Interviewer: What is the target?

Designer: A hemerythrin-like domain-containing protein from Actinomycetota, possibly just one domain of it. The site is a stretch of helices with adjoining loops, and the binder is a nanobody.

Interviewer: The target sequence is: MCSYCGCKDIDLIGRYMDEHEQLVNELGILRRACDKQDLDAVQAACAHLAGLMQPHFDSEERSLFAVLREDEDFTEHVDDLCAEHGDLWGLFDAVKQGDFGGYKAFEDRLRVHMDREDNGLFPAAAVSLDGPSWERIMELA

The starting nanobody is: DVQLQASGGGSVQAGGSLRLSCVASQNLSGYIAEGWYRQVPGSQRERVALIFFFKIETAGSVEGRFTISRDNAKNSIYLQMNNLKPEDSAVYYCRARNRREYWGQGTQVTVSS

Predicted structure:
């Protein structure tokens, strides 16, 4: 988890990283369901995955991303990550609608996306943002 | 606070090369962005090249000609400038950033036809 942030900062970054771990677990379940072509299992995994993805992406976009976007060093990276959320929904929808072979593209893109956050954006935010900025982020999260 | 000392500027003919150096007074391993910017009198300072964590960004006008790099052991960032053009003439500033941003004093590059 994050080693050294303010109490609020540790909580939000830790929460997002825990949510990433939950998403990874659901990817494993979805992969196995797709491999077996088990429609009931695929639909159950997709429903649970969407229930995790929607609030997670929404929280990031309205809070951390919105505040970081104001900083010119972060703007391009945040815009890219936000666009990836849209791309991921597109890939997710294809799998949900029965393109089970599309699972690999979805999994690969989601894993790369989470890695860019866990090992890029989150550490950079922890180093660069001050207390008032984190207070704004937490209010919006 | 970190102090940044930029050097390596000078006068060259078009097509020539220069290497700019920026030495920091302390280790830059805790910084998230290091870059080179340039300014012509009467204009805003513009980004030339940036290292942001794992990504290098280079301005389109210098892409393929300028290369930014970092040497953590020497607390230094560099800008290798090849195939220089008269429009590259400017004062070049190095910058390092964590919560605060720090600027070097600048080094003049003059490219003659």

What does the site offer, and how is binding judged?

Designer: It combines acidic target residues, including Asp71, Asp73, Glu76 and Asp80, with His77 and the nonpolar Phe74, Ala124 and Val127. All structures and binding changes here are computed, not measured in the lab. Each mutant is compared with the parent, the best design so far. Numbering runs sequentially along each chain, without antibody conventions.

Interviewer: The binder's Asn98, in CDR3, grazes target Val127 and Ser128. How would N98Y change the interaction?

Designer: It likely wouldn't change it, by prediction. The tyrosine packs against Val127, whose backbone also gains a hydrogen bond from binder Arg99, but neither brings a clear benefit. The parent stays.

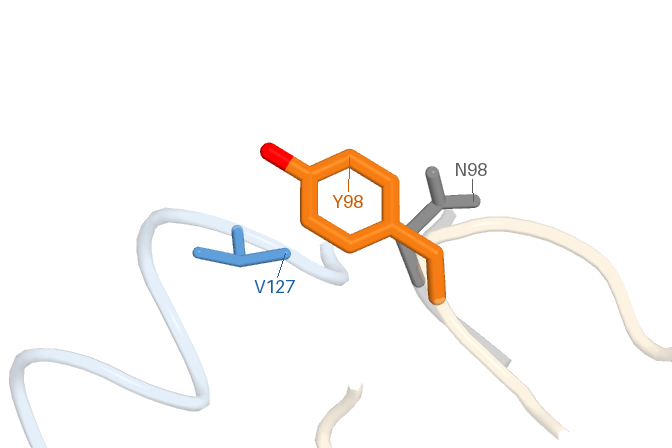
N98Y beside target Val127, with the old side chain gray, the new one orange and the target blue. The close-ups each come from a single predicted structure, whose polar contacts are dashed; the text goes by what most predictions agree on, which may be fewer bonds.

Interviewer: Next come I32F, A33N, E57S and R97H. In CDR1, Ile32 packs on target Phe74, Ala124 and Val127, and Ala33 brushes Asp73. CDR2's Glu57 sits near the target's like-charged Glu76, while CDR3's Arg97 forms salt bridges to Asp71 and Asp73. Do these mutations weaken the interaction?

Designer: Yes, they are predicted to, and no reliable pose emerges. Histidine is shorter than arginine and mostly neutral, so the salt bridges may be lost, but the mutations can't be separated.

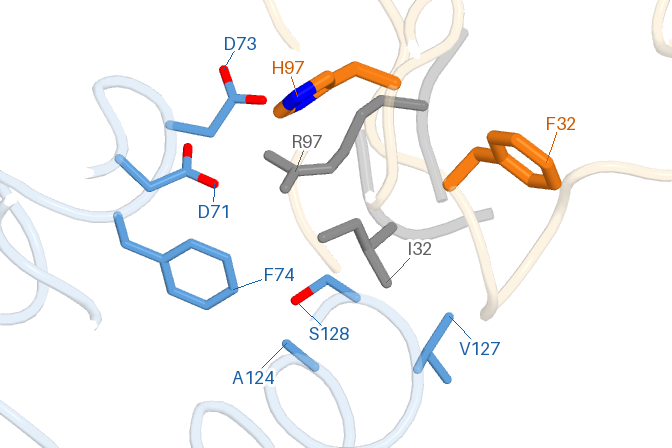
R97H and I32F overlaid on the parent's pose, near target Asp71, Asp73, Phe74 and Val127.

Interviewer: In CDR2, Phe52 rests on target Asp73, Phe74 and His77, and Lys55 lies against His77 while pairing with Glu76 and Asp80. In CDR3, Arg95 pairs with target Asp73, and Arg99 touches Asp130 and hydrogen-bonds to Leu129's backbone. State how F52I, K55N, R95I and R99N alter the interaction.

Designer: The predicted interaction is diminished, with the binder's placement uncertain. Removing several positive charges and an aromatic ring could be too much against this acidic surface.

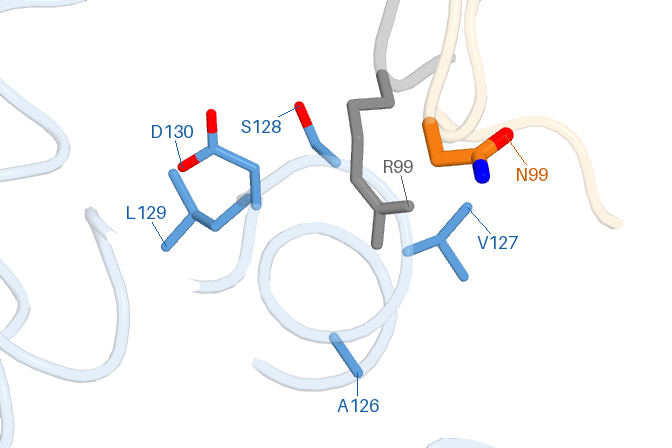
R99N beside target Val127, Ser128, Leu129 and Asp130.

Interviewer: Take Arg99 alone, with those contacts to target Leu129 and Asp130. Might R99H be expected to bind more poorly?

Designer: No; predicted binding is similar, so the parent stays. Histidine only skims target Val127 and Ser128, suggesting the arginine's contacts contribute little.

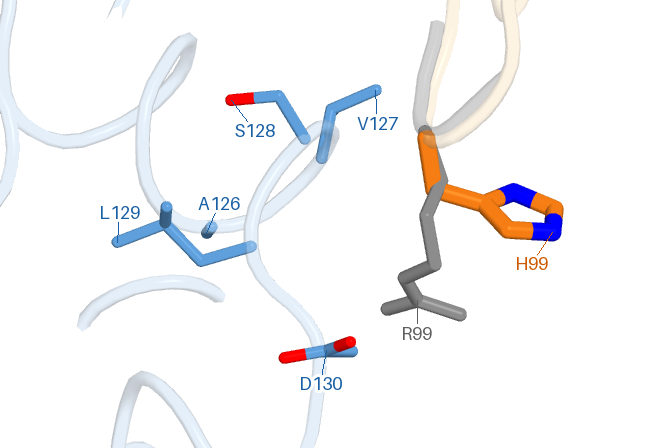
R99H beside target Val127, Ser128, Leu129 and Asp130.

Interviewer: CDR2's Phe54 packs on target Asn119, while binder residues 97 to 99 span the target's Asp71, Asp73 and Val127 to Asp130. How would F54Y, R97G, N98G and R99K change the interaction?

Designer: They are expected to weaken it, and the pose is unresolved. Adjacent glycines may loosen CDR3, besides removing Arg97's charge.

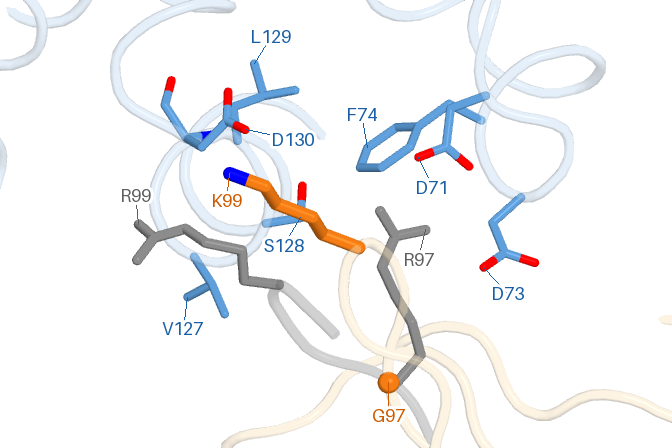
R99K and R97G overlaid on the parent's pose, near target Asp71, Asp73 and Asp130.

Interviewer: CDR2's Phe53 lies on target Pro123 and Ala124. Does F53W weaken the interaction when joined by E57K near target Glu76, R97H at the aspartate pair and N98T near Val127?

Designer: Yes, in the prediction it does, leaving no trustworthy pose. Lysine should suit an acidic neighbor, but any gain may be outweighed by tryptophan's bulk or the loss of Arg97.

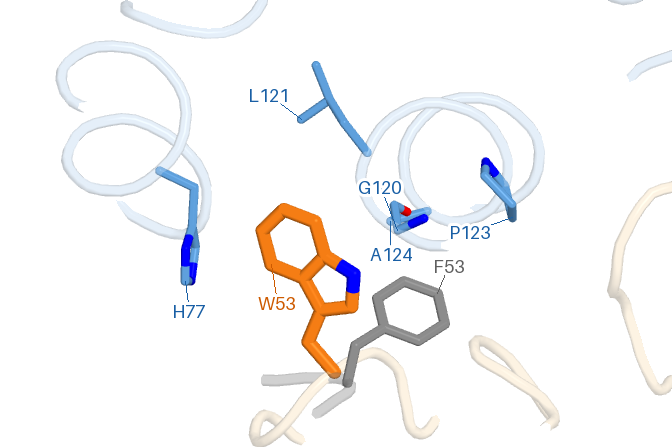
F53W near target His77, Gly120, Pro123 and Ala124.

Interviewer: CDR2's Leu50 makes only glancing contact with target Asp73. State how L50T alters the interaction.

Designer: It leaves the computed interaction essentially unaltered. Threonine holds no steady contact, so the leucine probably supplies little. The parent is kept.

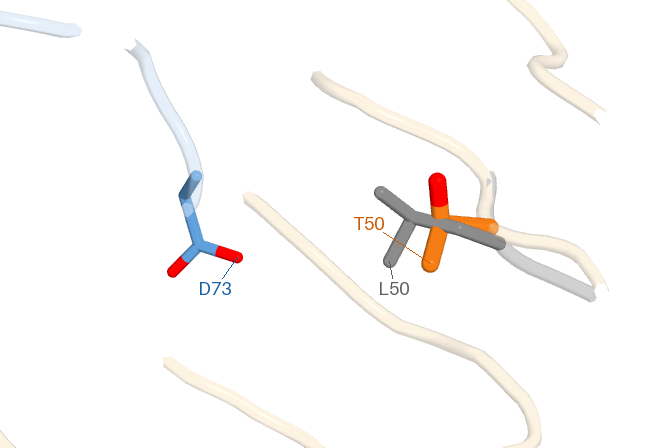
L50T beside target Asp73.

Interviewer: Now L50V and R97I, both by target Asp73, come with F53I by Pro123 and Ala124, and R99G by Asp130. Might this mutant bind more poorly?

Designer: Yes, poorer binding is expected, with no dependable pose. Positions 50 and 99 have each tolerated a change, so suspicion leans toward 53 and 97.

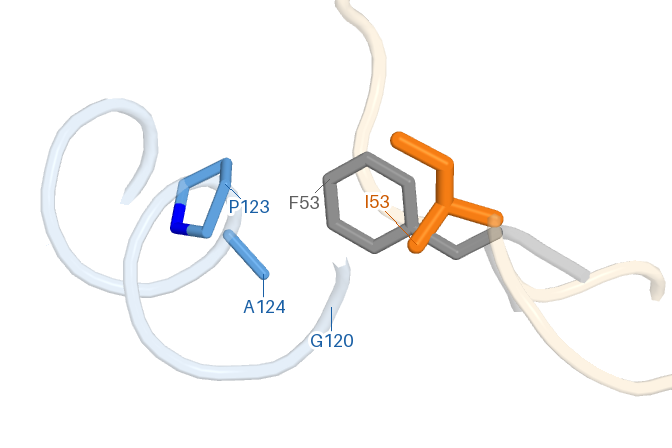
F53I overlaid on the parent's pose, near target Gly120, Pro123 and Ala124.

Interviewer: How would F52L, F54K, R97N and R99S change the interaction? The phenylalanines touch target Asp73, Phe74, His77 and Asn119, and the arginines reach Asp71, Asp73 and Asp130.

Designer: They are predicted to weaken it, and the binder finds no clear position. Aromatic packing and salt bridges may both suffer.

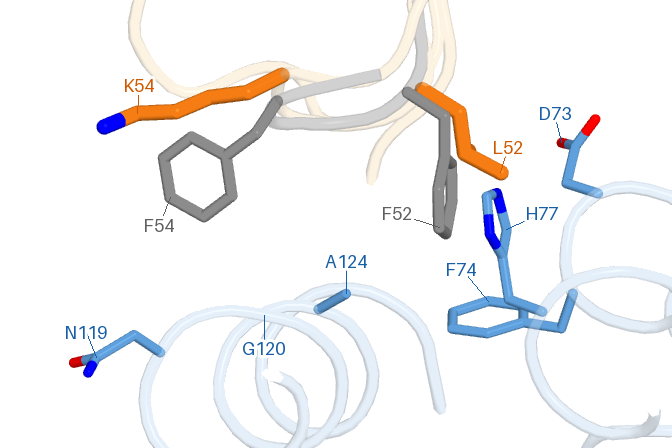
F52L and F54K overlaid on the parent's pose, near target Phe74, His77 and Asn119.

Interviewer: F52I, F53I and F54Y alter the CDR2 rings lying on target Phe74, Ala124 and Asn119, respectively, and R97A alters the partner of Asp71 and Asp73. Does that weaken the interaction?

Designer: Yes, the modelled interaction weakens, and its geometry is doubtful. Alanine can't form salt bridges, though the reshaped CDR2 could also matter.

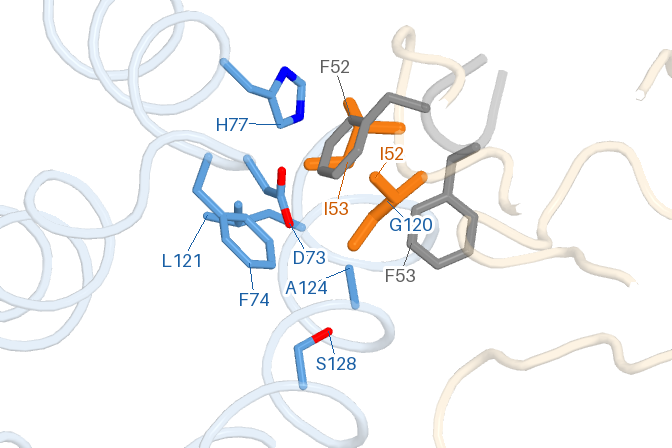
F53I and F52I near target Phe74, His77, Gly120 and Ala124.

Interviewer: Consider Arg97 by itself, bridging target Asp71 and Asp73. State how R97E alters the interaction.

Designer: The interaction is predicted to diminish, with no convincing pose. Glutamate would face two negative charges, presumably turning attraction into repulsion. This position matters on its own, consistent with the earlier mutants that replace it.

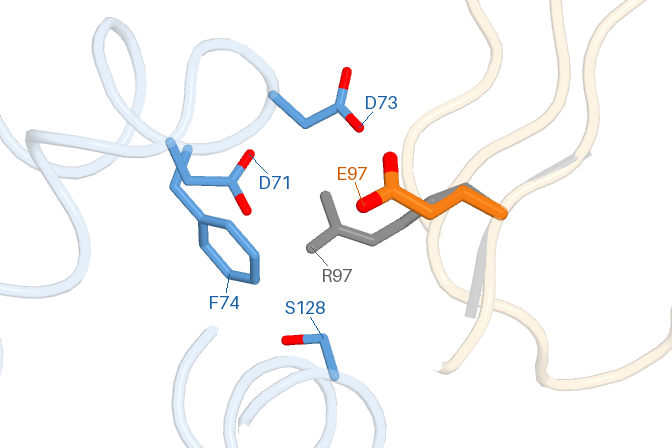
R97E overlaid on the parent's pose, near target Asp71 and Asp73.

Interviewer: Phe53 and Phe54 touch target Pro123, Ala124 and Asn119, and Arg95 and Arg97 share Asp73. Might a mutant with F53Y, F54Y, R95I and R97D bind more poorly?

Designer: Yes, it is expected to, and its placement is unclear. Asp73 loses both positive partners and gains an acidic neighbor, which could mask any effect of the tyrosines.

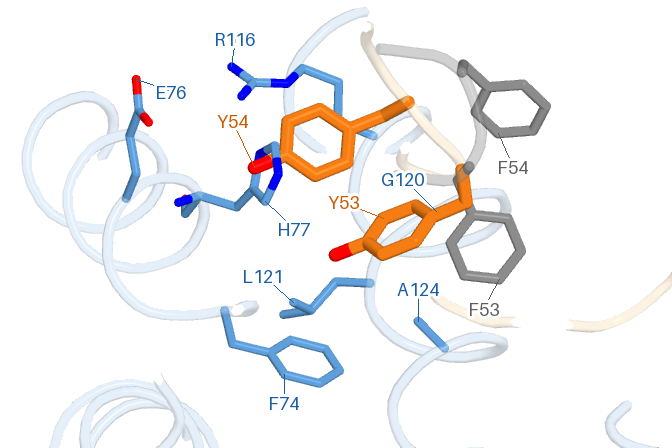
F53Y and F54Y overlaid on the parent's pose, near target His77, Arg116, Gly120 and Ala124.

Interviewer: Lys55 makes salt bridges with target Glu76 and Asp80 and packs on His77. How would K55S change the interaction?

Designer: It would strengthen it, according to the prediction, and this mutant becomes the parent. Serine merely brushes His77, so the contacts don't explain the gain. Exposed salt bridges may not repay the cost of desolvating and immobilizing a lysine.

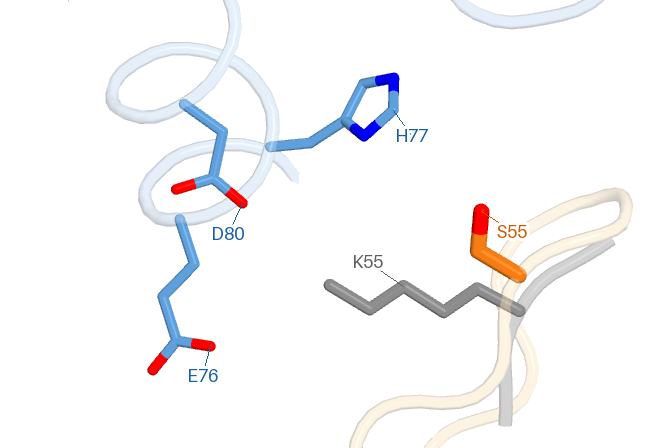
K55S beside target Glu76, His77 and Asp80.

Interviewer: In this parent, Phe52 touches target Asp73, Phe74, His77 and also Ala124. Does F52M weaken the interaction alongside L50I near Asp73, R97N at the aspartate pair and N98Q near Val127?

Designer: Yes, weakening is predicted, without a settled pose. Neutral asparagine at 97 is a plausible cause, though methionine also lacks Phe52's flat ring.

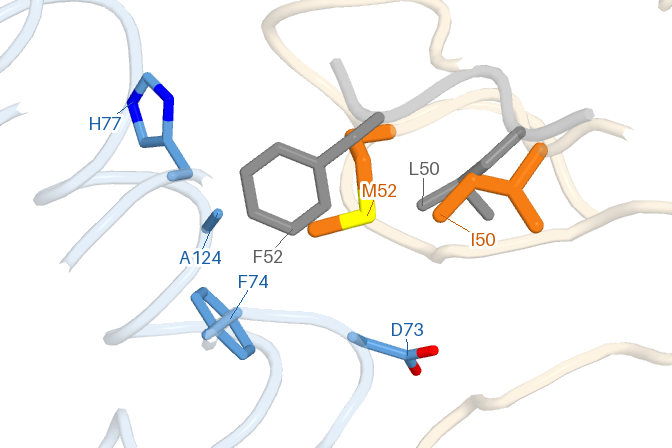
F52M and L50I near target Asp73, Phe74, His77 and Ala124.

Interviewer: Arg95 forms a salt bridge with target Asp73. State how R95H alters the interaction.

Designer: The computed interaction is greatly diminished, and no credible pose remains. Histidine probably lacks the reach and steady charge that Asp73 calls for.

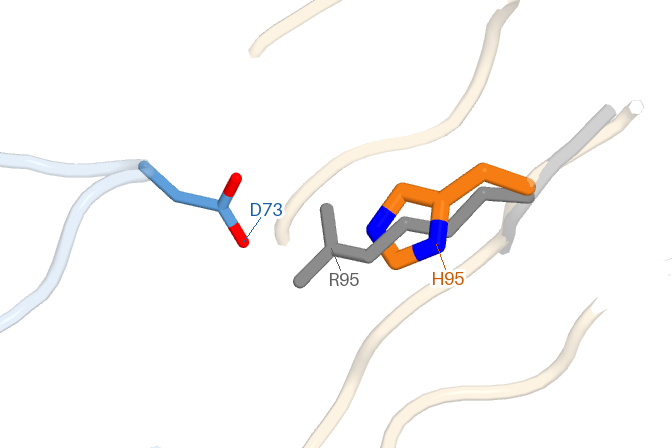
R95H overlaid on the parent's pose, beside target Asp73.

Interviewer: Glu57 still sits close to the negative charge of target Glu76. Might E57Y be expected to bind more poorly?

Designer: No; it is predicted to bind far better, and becomes the parent. Tyrosine packs on target Glu76 and His77 and hydrogen-bonds to His77 and Asp80. It likely helps both by relieving repulsion and by adding contacts. Binder Arg99 loses its hydrogen bond to Leu129, again suggesting that bond is dispensable.

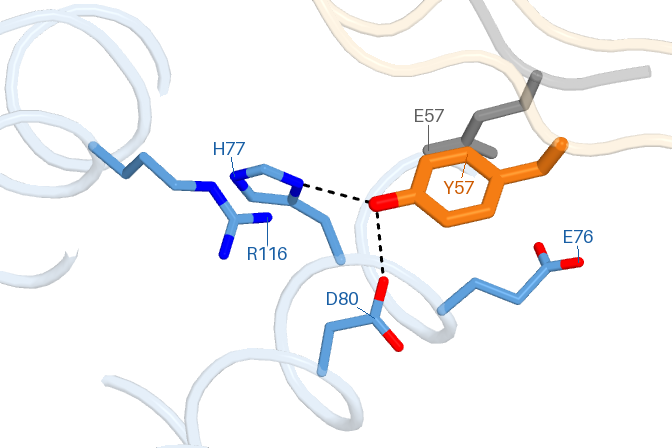
E57Y among target Glu76, His77, Asp80 and Arg116.

Interviewer: Besides those Tyr57 contacts, Arg97 still bridges target Asp71 and Asp73, Phe54 just reaches Asn119, and Arg99 skims Val127 through Asp130. How would F54S, Y57R, R97T and R99I change the interaction?

Designer: They would weaken it sharply, by prediction, leaving the pose in doubt. Giving up Tyr57's ring and Arg97's charge together is the likely reason, though neither is isolated here.

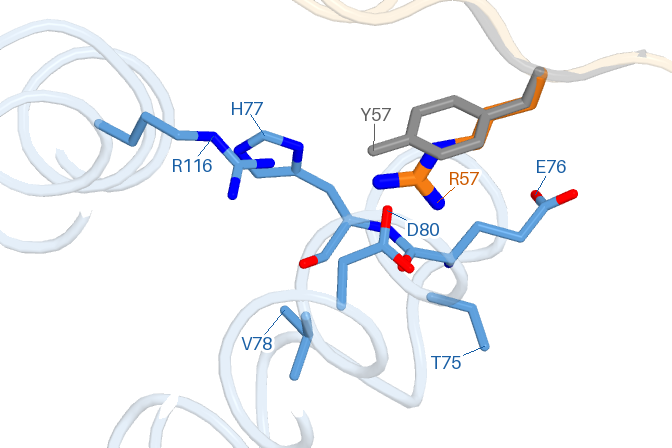
Y57R overlaid on the parent's pose, near target Glu76, His77 and Asp80.

Interviewer: CDR1's Gly30 has no steady contact, and Ile32 packs on target Phe74, Ala124 and Val127. Phe53 now rests on target Asn119, Gly120 and Ala124, and Phe54 grazes Asn119. Do G30I, I32V, F53V and F54G weaken the interaction?

Designer: No, the predicted interaction tightens, and this mutant becomes the parent. Val32 keeps target Ala124 and Val127, and Val53 packs on His77 and Gly120. Ile30 and Gly54 make no lasting contact, and binder Phe52 loses Ala124. Smaller side chains may seat better against the helices, but no single mutation can take the credit.

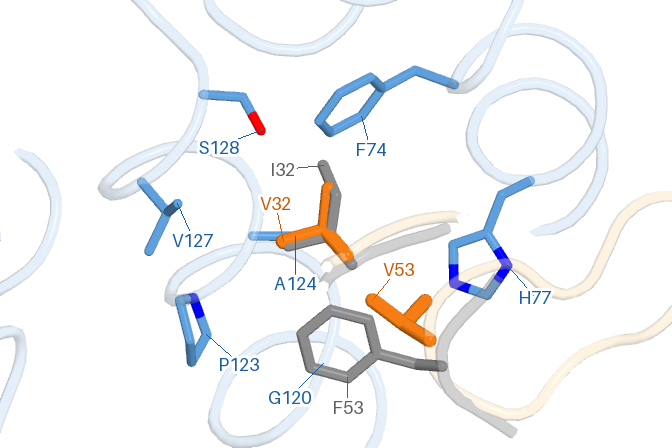
I32V and V53's mutation, F53V, near target His77, Gly120, Ala124 and Val127.

Interviewer: Which design is best overall?

Designer: That one, carrying G30I, I32V, F53V, F54G, K55S and E57Y. It is predicted to bind far better than the start, with a confidently modelled interface. Its sequence is: DVQLQASGGGSVQAGGSLRLSCVASQNLSIYVAEGWYRQVPGSQRERVALIFVGSIYTAGSVEGRFTISRDNAKNSIYLQMNNLKPEDSAVYYCRARNRREYWGQGTQVTVSS

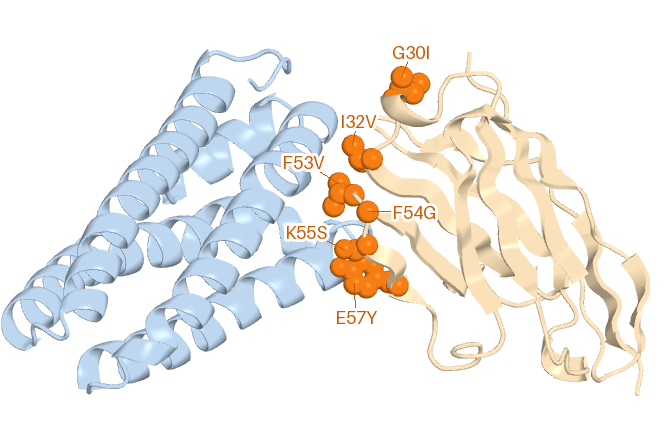
The final complex, with the target pale blue, the binder pale orange and side chains differing from the start as orange spheres.

Interviewer: So what does this target want from a binder?

Designer: The predictions favor arginines at binder positions 95 and 97, facing target Asp73 and Asp71, and tyrosine at 57, engaging Glu76, His77 and Asp80. Phe52 covers target Asp73, Phe74 and His77, although it is never changed alone. In the final model, framework Arg47 also pairs with target Glu76 and hydrogen-bonds to Glu72's backbone.

Compact side chains suit the rest: serine at 55 and, as part of a combination, valines at 32 and 53 with glycine at 54. Positions 50, 98 and 99 each tolerate the single change tried. The predictions argue against replacing Arg95 or Arg97, putting acidic residues opposite the target's carboxylates, or assuming that every salt bridge helps.